Biochemist: A methionine on one of the target's helices lies where the nanobody's CDR2 and CDR3 loops meet. The target is a DUF2589 domain-containing protein from Sterolibacterium.

Its sequence is: MSHDHAAAQQDERSFKNEFMQILHTMTIPMFHEFASDARGNGFPADSGEGLDEQGNPYVRVRFILDRRATLDSQPENECTLVFKGLLAEEKIDIHAAYDQRPGKEAAYHETLEIQMINQLGLEDQLTDFLSAAMACRKGEAVPLRKREERAQAAAGQPPAASAASAAATLPAEPQPITIVWKNREKKAG

The starting nanobody is: QVQLVESGGGSVQAGGSLRLSCAASGSTSSIKMMGWFRQAPGKEREGVAALLDGGVMTYYANSVKGRFTVSLDNAKNTVYLQMNSLKPEDTALYYCAASPYIAVRESNPERYQYWGQGTQVTVSA

In silico complex, binder last:
């Protein structure tokens, strides 16, 4: 009993150290750069780190696709991407809200093993986040090109040699998840 | 289905300016992102600037930020790269590229489906 608890605590501490290394070397600077790029284009945006109510560390980036807005002025229009380490489960939680307007909610959620995280994968997450946020505002479907390419690479086959048509359309997007982010805004809830 | 033709390259002295053009033809309404890349002899192709979704967002490499500006003329289906305060290290073959997909970084050539043949820019000291 006590031996298993000590081993589990050591494993959780090891996961936390590896997760914080990923945060500091990759995720924080990449999310900061995304926010800086969005601000450079006139959109309200920021990034930051925190702990959730269970003590799980995370980094978040958010922006609003409206150059006249300020952060917190349009909570329903905020697009957010959260990269979180679930310490007890020893998994990575990725959560995106593309649209929070009532009746138009659009979100994405994925749980990954820490070994799946690398710079190219994080670039894909940010690309999908931006593409989906923009598509939601236009009523368009956004192909998730990297997912298809990743599936083909995993099967050990080269990408299909079809010109424009292979590049234009991907399989259906991940099923949206309705997200209630009650603790991130100033509004009483 | 998209064809890209660059023009406007040439030779200039350091501190000078050039404007590159990229004329797009074909199924241009499907383009969501356009970018400029460059390749110097013996070096890998690198991203310079990108413009996505009709100019909603632009991206610049740190080495050119503040000196280069990307812009779009919708009436001519033409993207421009205004290059000011040119340096000898800007000497390269410059390529226009386009993608039907949005991407967050201009620097990854694997994100682009269509490419032009390139136009040479030479900056002498």
């Amino acid at each position: 009993m006590s031996h298993d608890h000590a081993a589990a605590q050591q494993d959780e501490r090891s996961f936390k150290n590896e997760f914080m290394q990923i945060l500091h070397t990759m995720t924080i600077p990449m999310f900061h750069e995304f926010a800086s790029d969005a601000r450079g284009n006139g959109f309200p945006a920021d990034s930051g780190e925190g702990l959730d109510e269970q003590g799980n560390p995370y980094v978040r980036v958010r922006f609003i696709l409206d150059r006249r807005a300020t952060l917190d002025s349009q909570p329903e229009n905020e697009c957010t991407l959260v990269f979180k380490g679930l310490l007890a489960e020893e998994k990575i939680d990725i959560h995106a809200a593309y649209d929070q307007r009532p009746g138009k909610e659009a979100a994405y959620h994925e749980t990954l093993e820490i070994q799946m995280i690398n710079q190219l994968g994080l670039e894909d997450q940010l690309t999908d986040f931006l593409s989906a946020a923009m598509a939601c505002r236009k009523g368009e479907a956004v192909p998730l090109r990297k997912r298809e390419e990743r599936a083909q690479a995993a099967a050990g086959q080269p990408p299909a040699a079809s010109a424009a048509s292979a590049a234009a359309t991907l399989p259906a997007e991940p099923q949206p998840i309705t997200i209630v982010w009650k603790n991130r805004e100033k509004k009483a809830g | 289905q998209v064809q890209l033709v660059e023009s406007g390259g040439g030779s200039v002295q350091a501190g000078g300016s050039l404007r590159l053009s990229c004329a797009a033809s074909g199924s241009t309404s499907s383009i969501k992102m356009m970018g400029w890349f460059r390749q110097a002899p013996g070096k890998e192709r690198e991203g310079v600037a990108a413009l996505l979704d009709g100019g909603v967002m632009t991206y610049y490499a740190n080495s050119v930020k503040g000196r280069f500006t990307v812009s779009l003329d919708n009436a001519k289906n033409t993207v421009y790269l205004q290059m000011n305060s040119l340096k000898p290290e800007d000497t390269a073959l410059y390529y226009c590229a386009a993608s039907p997909y949005i991407a967050v970084r201009e620097s990854n050539p694997e994100r682009y489906q269509y490419w032009g043949q390139g136009t040479q820019v030479t900056v002498s000291a």

How are replacements judged?

Structural biologist: Structures and outcomes alike are computed, with nothing measured at the bench. Each trial modifies the best design so far, the reference, and is compared with it. That methionine is target Met134, in a mostly helical site with hydrophobic residues bordered by charged ones.

Biochemist: What does R105I in CDR3 do?

Structural biologist: It makes a poorer predicted binder. Binder Arg105 forms a salt bridge with target Glu33, which isoleucine cannot supply. That may explain the loss, though the variant cannot be placed reliably.

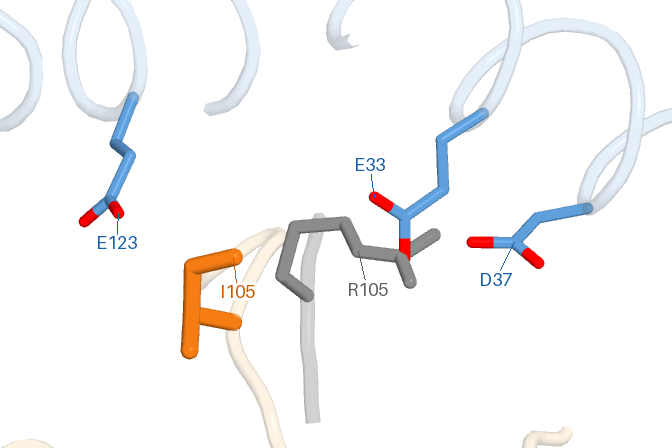
R105I near target Glu33, Asp37 and Glu123, with the old side chain gray, the new one orange and target residues blue. Here and below, any dashes link polar atoms that lie close in one sampled model; the text counts only contacts that most of the models share.

Biochemist: And V104F next door?

Structural biologist: It outperforms the start by far in silico and becomes the reference. Valine rests against target Phe34, Leu126, Thr127 and Leu130. In a shifted pose, phenylalanine meets Glu33, Phe34 and Leu126, with a backbone hydrogen bond to Thr127, while binder Arg105 reaches target Met30. The larger ring probably fills this hydrophobic patch more fully.

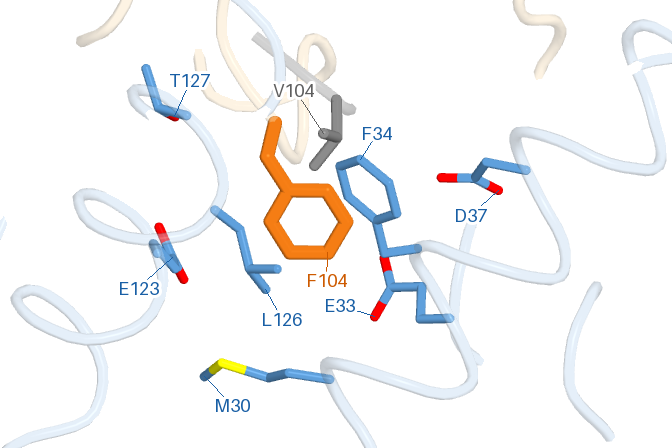
V104F among target Met30, Glu33, Phe34, Leu126 and Thr127, with the old binder laid onto the new pose.

Biochemist: How about K32S+Y59V+Y101R+N108D, spanning all three loops?

Structural biologist: That is a far poorer predicted binder. Ser32 loses the lysine's salt bridge to target Glu140, while Val59 still touches target Asp37. Arg101 gains a bridge to target Asp128 but approaches target Arg145, and Asp108 sits near target Glu123. Like charges may repel here, but no single replacement can be blamed.

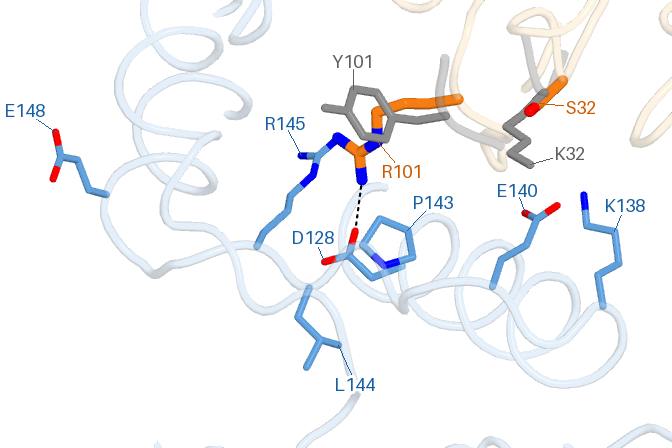
Y101R and K32S with target Asp128, Lys138, Glu140 and Arg145.

Biochemist: What happens with M57S in CDR2?

Structural biologist: It underperforms badly in silico. Binder Met57 lies against target Asn41, Phe43, Leu130 and Met134. The variant has no dependable pose, but small, polar serine presumably cannot cover that largely greasy surface.

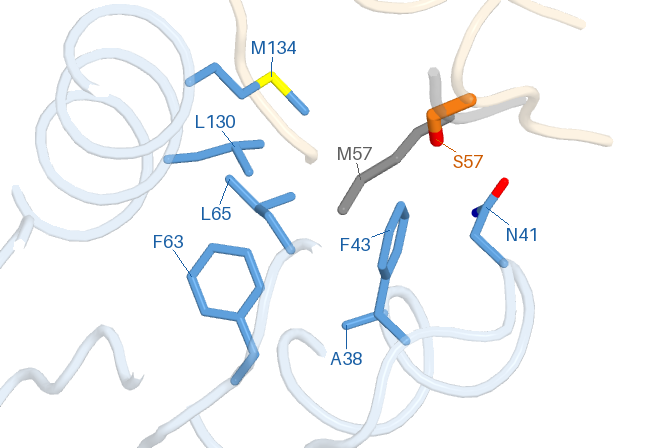
M57S laid onto the earlier pose, near target Asn41, Phe43, Leu130 and Met134.

Biochemist: And Y59R in the same loop?

Structural biologist: The result is a poorer predicted binder. Tyrosine leans on target Asp37. Arginine keeps that contact and forms salt bridges with both Asp37 and Glu33, but the pose shifts, bringing binder Arg111 near target Arg145. That repulsion might offset the gains, though the contacts do not settle it.

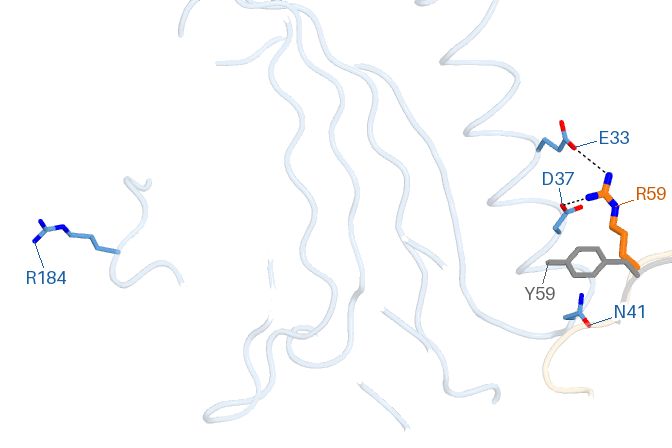
Y59R beside target Glu33, Asp37 and Asn41.

Biochemist: Back in CDR3, what about N108Y?

Structural biologist: Predicted binding is essentially unchanged, so the reference stays. Asparagine only grazes target Glu123, Ile179 and Trp181, and tyrosine just brushes Glu123, suggesting a peripheral position. Binder Arg111 also loses its bridge to target Asp124 without evident cost.

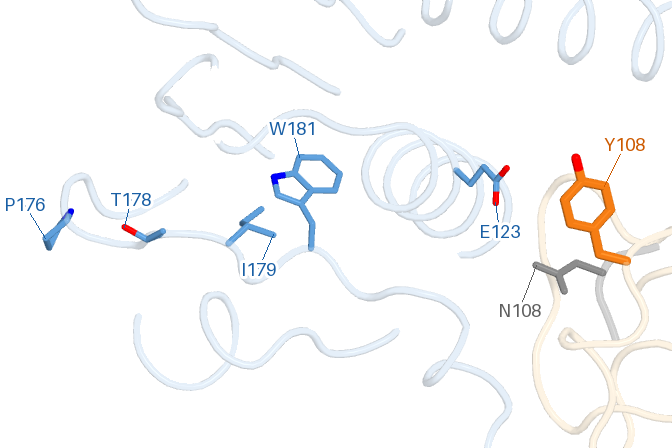
N108Y with target Glu123, Ile179 and Trp181.

Biochemist: How does T58L in CDR2 fare?

Structural biologist: In silico, it falls far behind. Binder Thr58 has a backbone hydrogen bond with target Asn41. Leucine's bulk may disturb the loop there, but the variant's placement is too uncertain to tell.

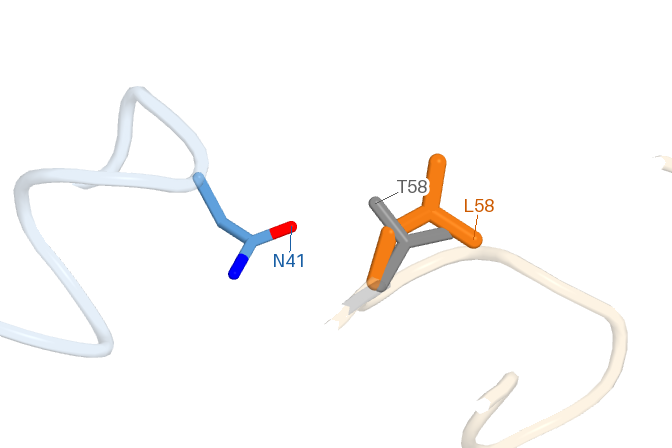
T58L laid onto the earlier pose, beside target Asn41.

Biochemist: What about L52I+T58V+E106K+E110G, across CDR2 and CDR3?

Structural biologist: This is a better predicted binder, and all four replacements enter the reference. Leu52 scarcely reaches target Leu130, whereas Ile52 settles against Met134. Val58, branched like threonine, keeps the backbone bond to target Asn41. Lys106 turns a like-charge encounter with target Asp37 into a salt bridge, and Gly110 gives up a faint touch on target Ile177.

As the pose shifts, binder Phe104 adds packing against target Met30, Glu123 and Thr127, while binder Ile102 and Arg105 lose some of theirs. The charge reversal is an appealing explanation, but this trial does not isolate it.

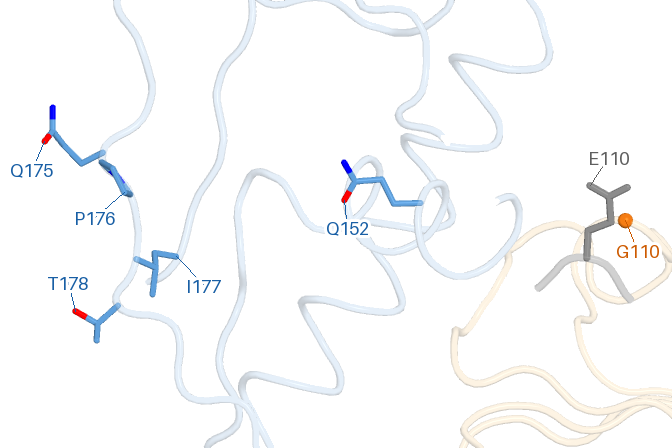
E110G with target Gln175, Pro176, Ile177 and Thr178.

Biochemist: What does D53E do in CDR2?

Structural biologist: It performs about the same in silico and is not kept. Either acid lies against target Met134 and pairs with Lys138, so the extra length seems tolerated.

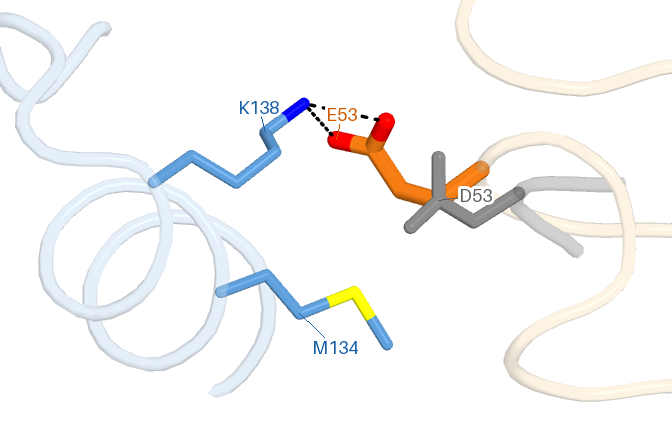
D53E beside target Met134 and Lys138.

Biochemist: And D53L?

Structural biologist: Leucine makes a much poorer predicted binder. The bridge to target Lys138 disappears, and Leu53 only skims Met134. Binder Met57 also loses Met134 as the pose moves, although binder Ile102 regains it. Hydrophobicity apparently cannot stand in for the charge.

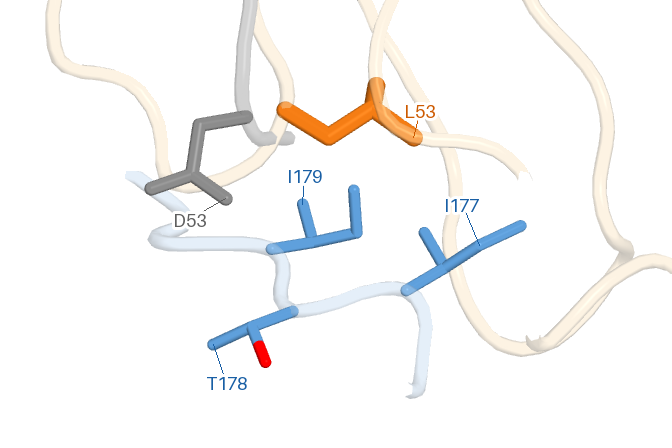
D53L with target Ile177, Thr178 and Ile179, the old binder laid onto the new pose.

Biochemist: What about D53R?

Structural biologist: It too underperforms heavily in silico. Arg53 finds no lasting contact, binder Met57 leaves target Met134, and binder Lys106 loses its bridge to target Asp37. Together, these replacements suggest that position 53 needs a negative charge facing target Lys138.

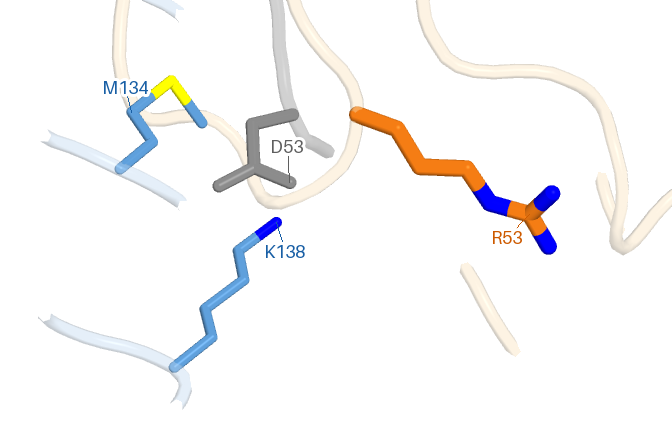
D53R with target Met134 and Lys138.

Biochemist: How does T28D+V58S+Y101H+F104H compare?

Structural biologist: It is a far poorer predicted binder. Position 28 in CDR1 has no stable contact either way. Ser58 keeps the backbone bond to target Asn41 and adds another hydrogen bond, while His101 loses the tyrosine's contact with target Ala153. His104 retains target Phe34, Glu123 and Leu126 but no longer packs against Met30, Glu33 or Thr127. The smaller, more polar ring is a plausible cause, though the other replacements may contribute.

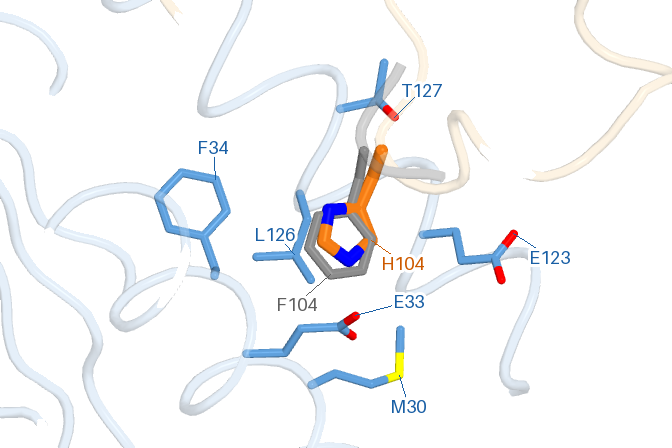
F104H among target Met30, Glu33, Phe34, Glu123, Leu126 and Thr127.

Biochemist: And R111K in CDR3?

Structural biologist: It outperforms the reference in silico and takes its place. Arginine forms salt bridges with target Glu123 and Asp124, whereas lysine has no consistent partner. The pose shifts, and binder Asp53 now packs against target Lys138 as well as pairing with it. Perhaps the nanobody seats better, but the contacts do not clearly explain the gain.

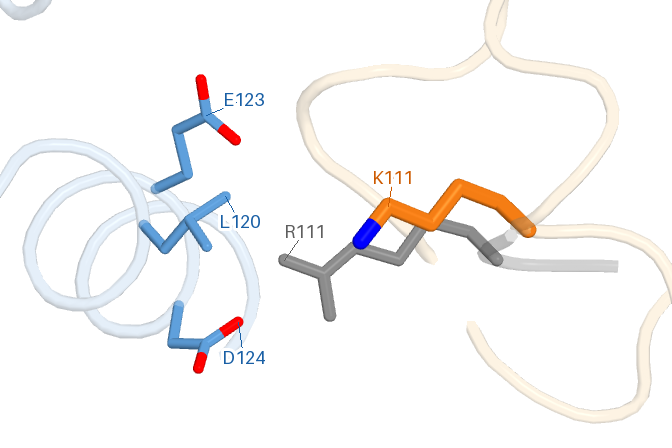
R111K near target Leu120, Glu123 and Asp124.

Biochemist: What comes of D53N+V56L+Y59N+F104N?

Structural biologist: It underperforms by a wide margin in silico and adopts a different pose. Asn53 lacks the bridge to target Lys138. Leu56 adds hydrophobic contacts but loses the backbone bond to target Arg67, and Asn59 trades packing for a hydrogen bond with target Asp37. Asn104 keeps only target Met30 from the ring's contacts and bonds to Gln119. The individual effects cannot be separated.

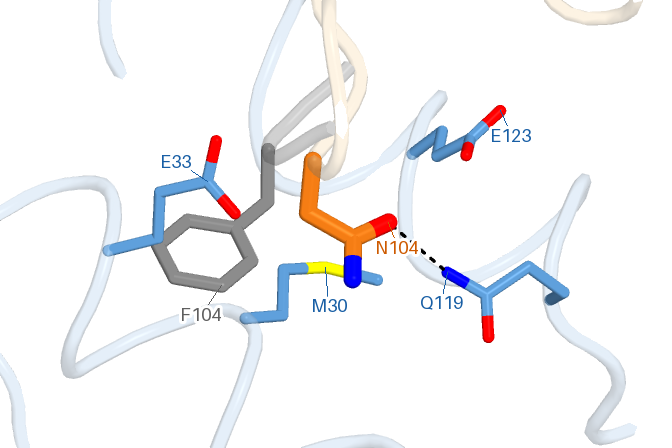
F104N near target Met30, Glu33, Gln119 and Glu123, with the old binder laid onto the new pose.

Biochemist: And I102T in CDR3?

Structural biologist: Threonine gives a poorer predicted binder. Isoleucine presses against target Leu130 and Ser131, while threonine merely brushes Thr127 and Ser131. Binder Asp53 also loses its packing against target Lys138. Nonpolar bulk probably helps here.

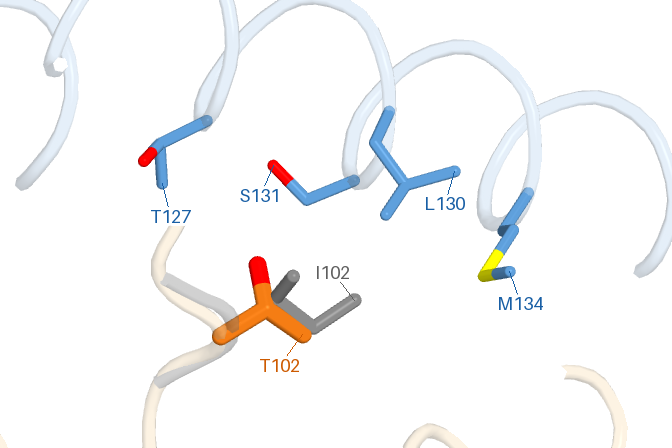
I102T with target Thr127, Leu130, Ser131 and Met134.

Biochemist: Which design is best overall?

Structural biologist: The one carrying L52I+T58V+V104F+E106K+E110G+R111K, a far better predicted binder than the start, with a confidently modelled interface.

Its sequence is: QVQLVESGGGSVQAGGSLRLSCAASGSTSSIKMMGWFRQAPGKEREGVAALIDGGVMVYYANSVKGRFTVSLDNAKNTVYLQMNSLKPEDTALYYCAASPYIAFRKSNPGKYQYWGQGTQVTVSA

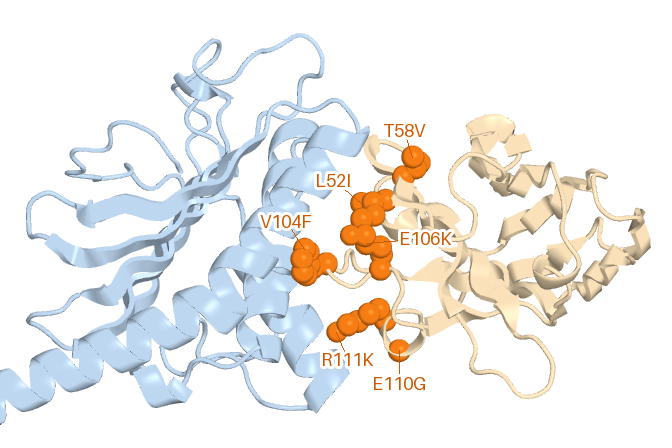
The final complex, with the target pale blue, the binder pale orange and side chains that differ from the start as orange spheres.

Biochemist: So what does this target want from a binder?

Structural biologist: The predictions favor hydrophobic anchors: phenylalanine at binder position 104 against target Phe34 and Leu126, methionine at 57 against target Phe43 and Met134, and isoleucine at 102 against target Leu130. Around them, they favor an acid at 53 for target Lys138, arginine at 105 for target Glu33 and, less certainly, lysine at 106 for target Asp37. Valines at 56 and 58 accommodate the backbone bonds to target Arg67 and Asn41.

They disfavor smaller, polar anchors, leucine at 58 and loss of the acid at 53. Extra salt bridges are no guarantee either: tyrosine at 59 and lysine at 111 both outperform a bridging arginine in silico.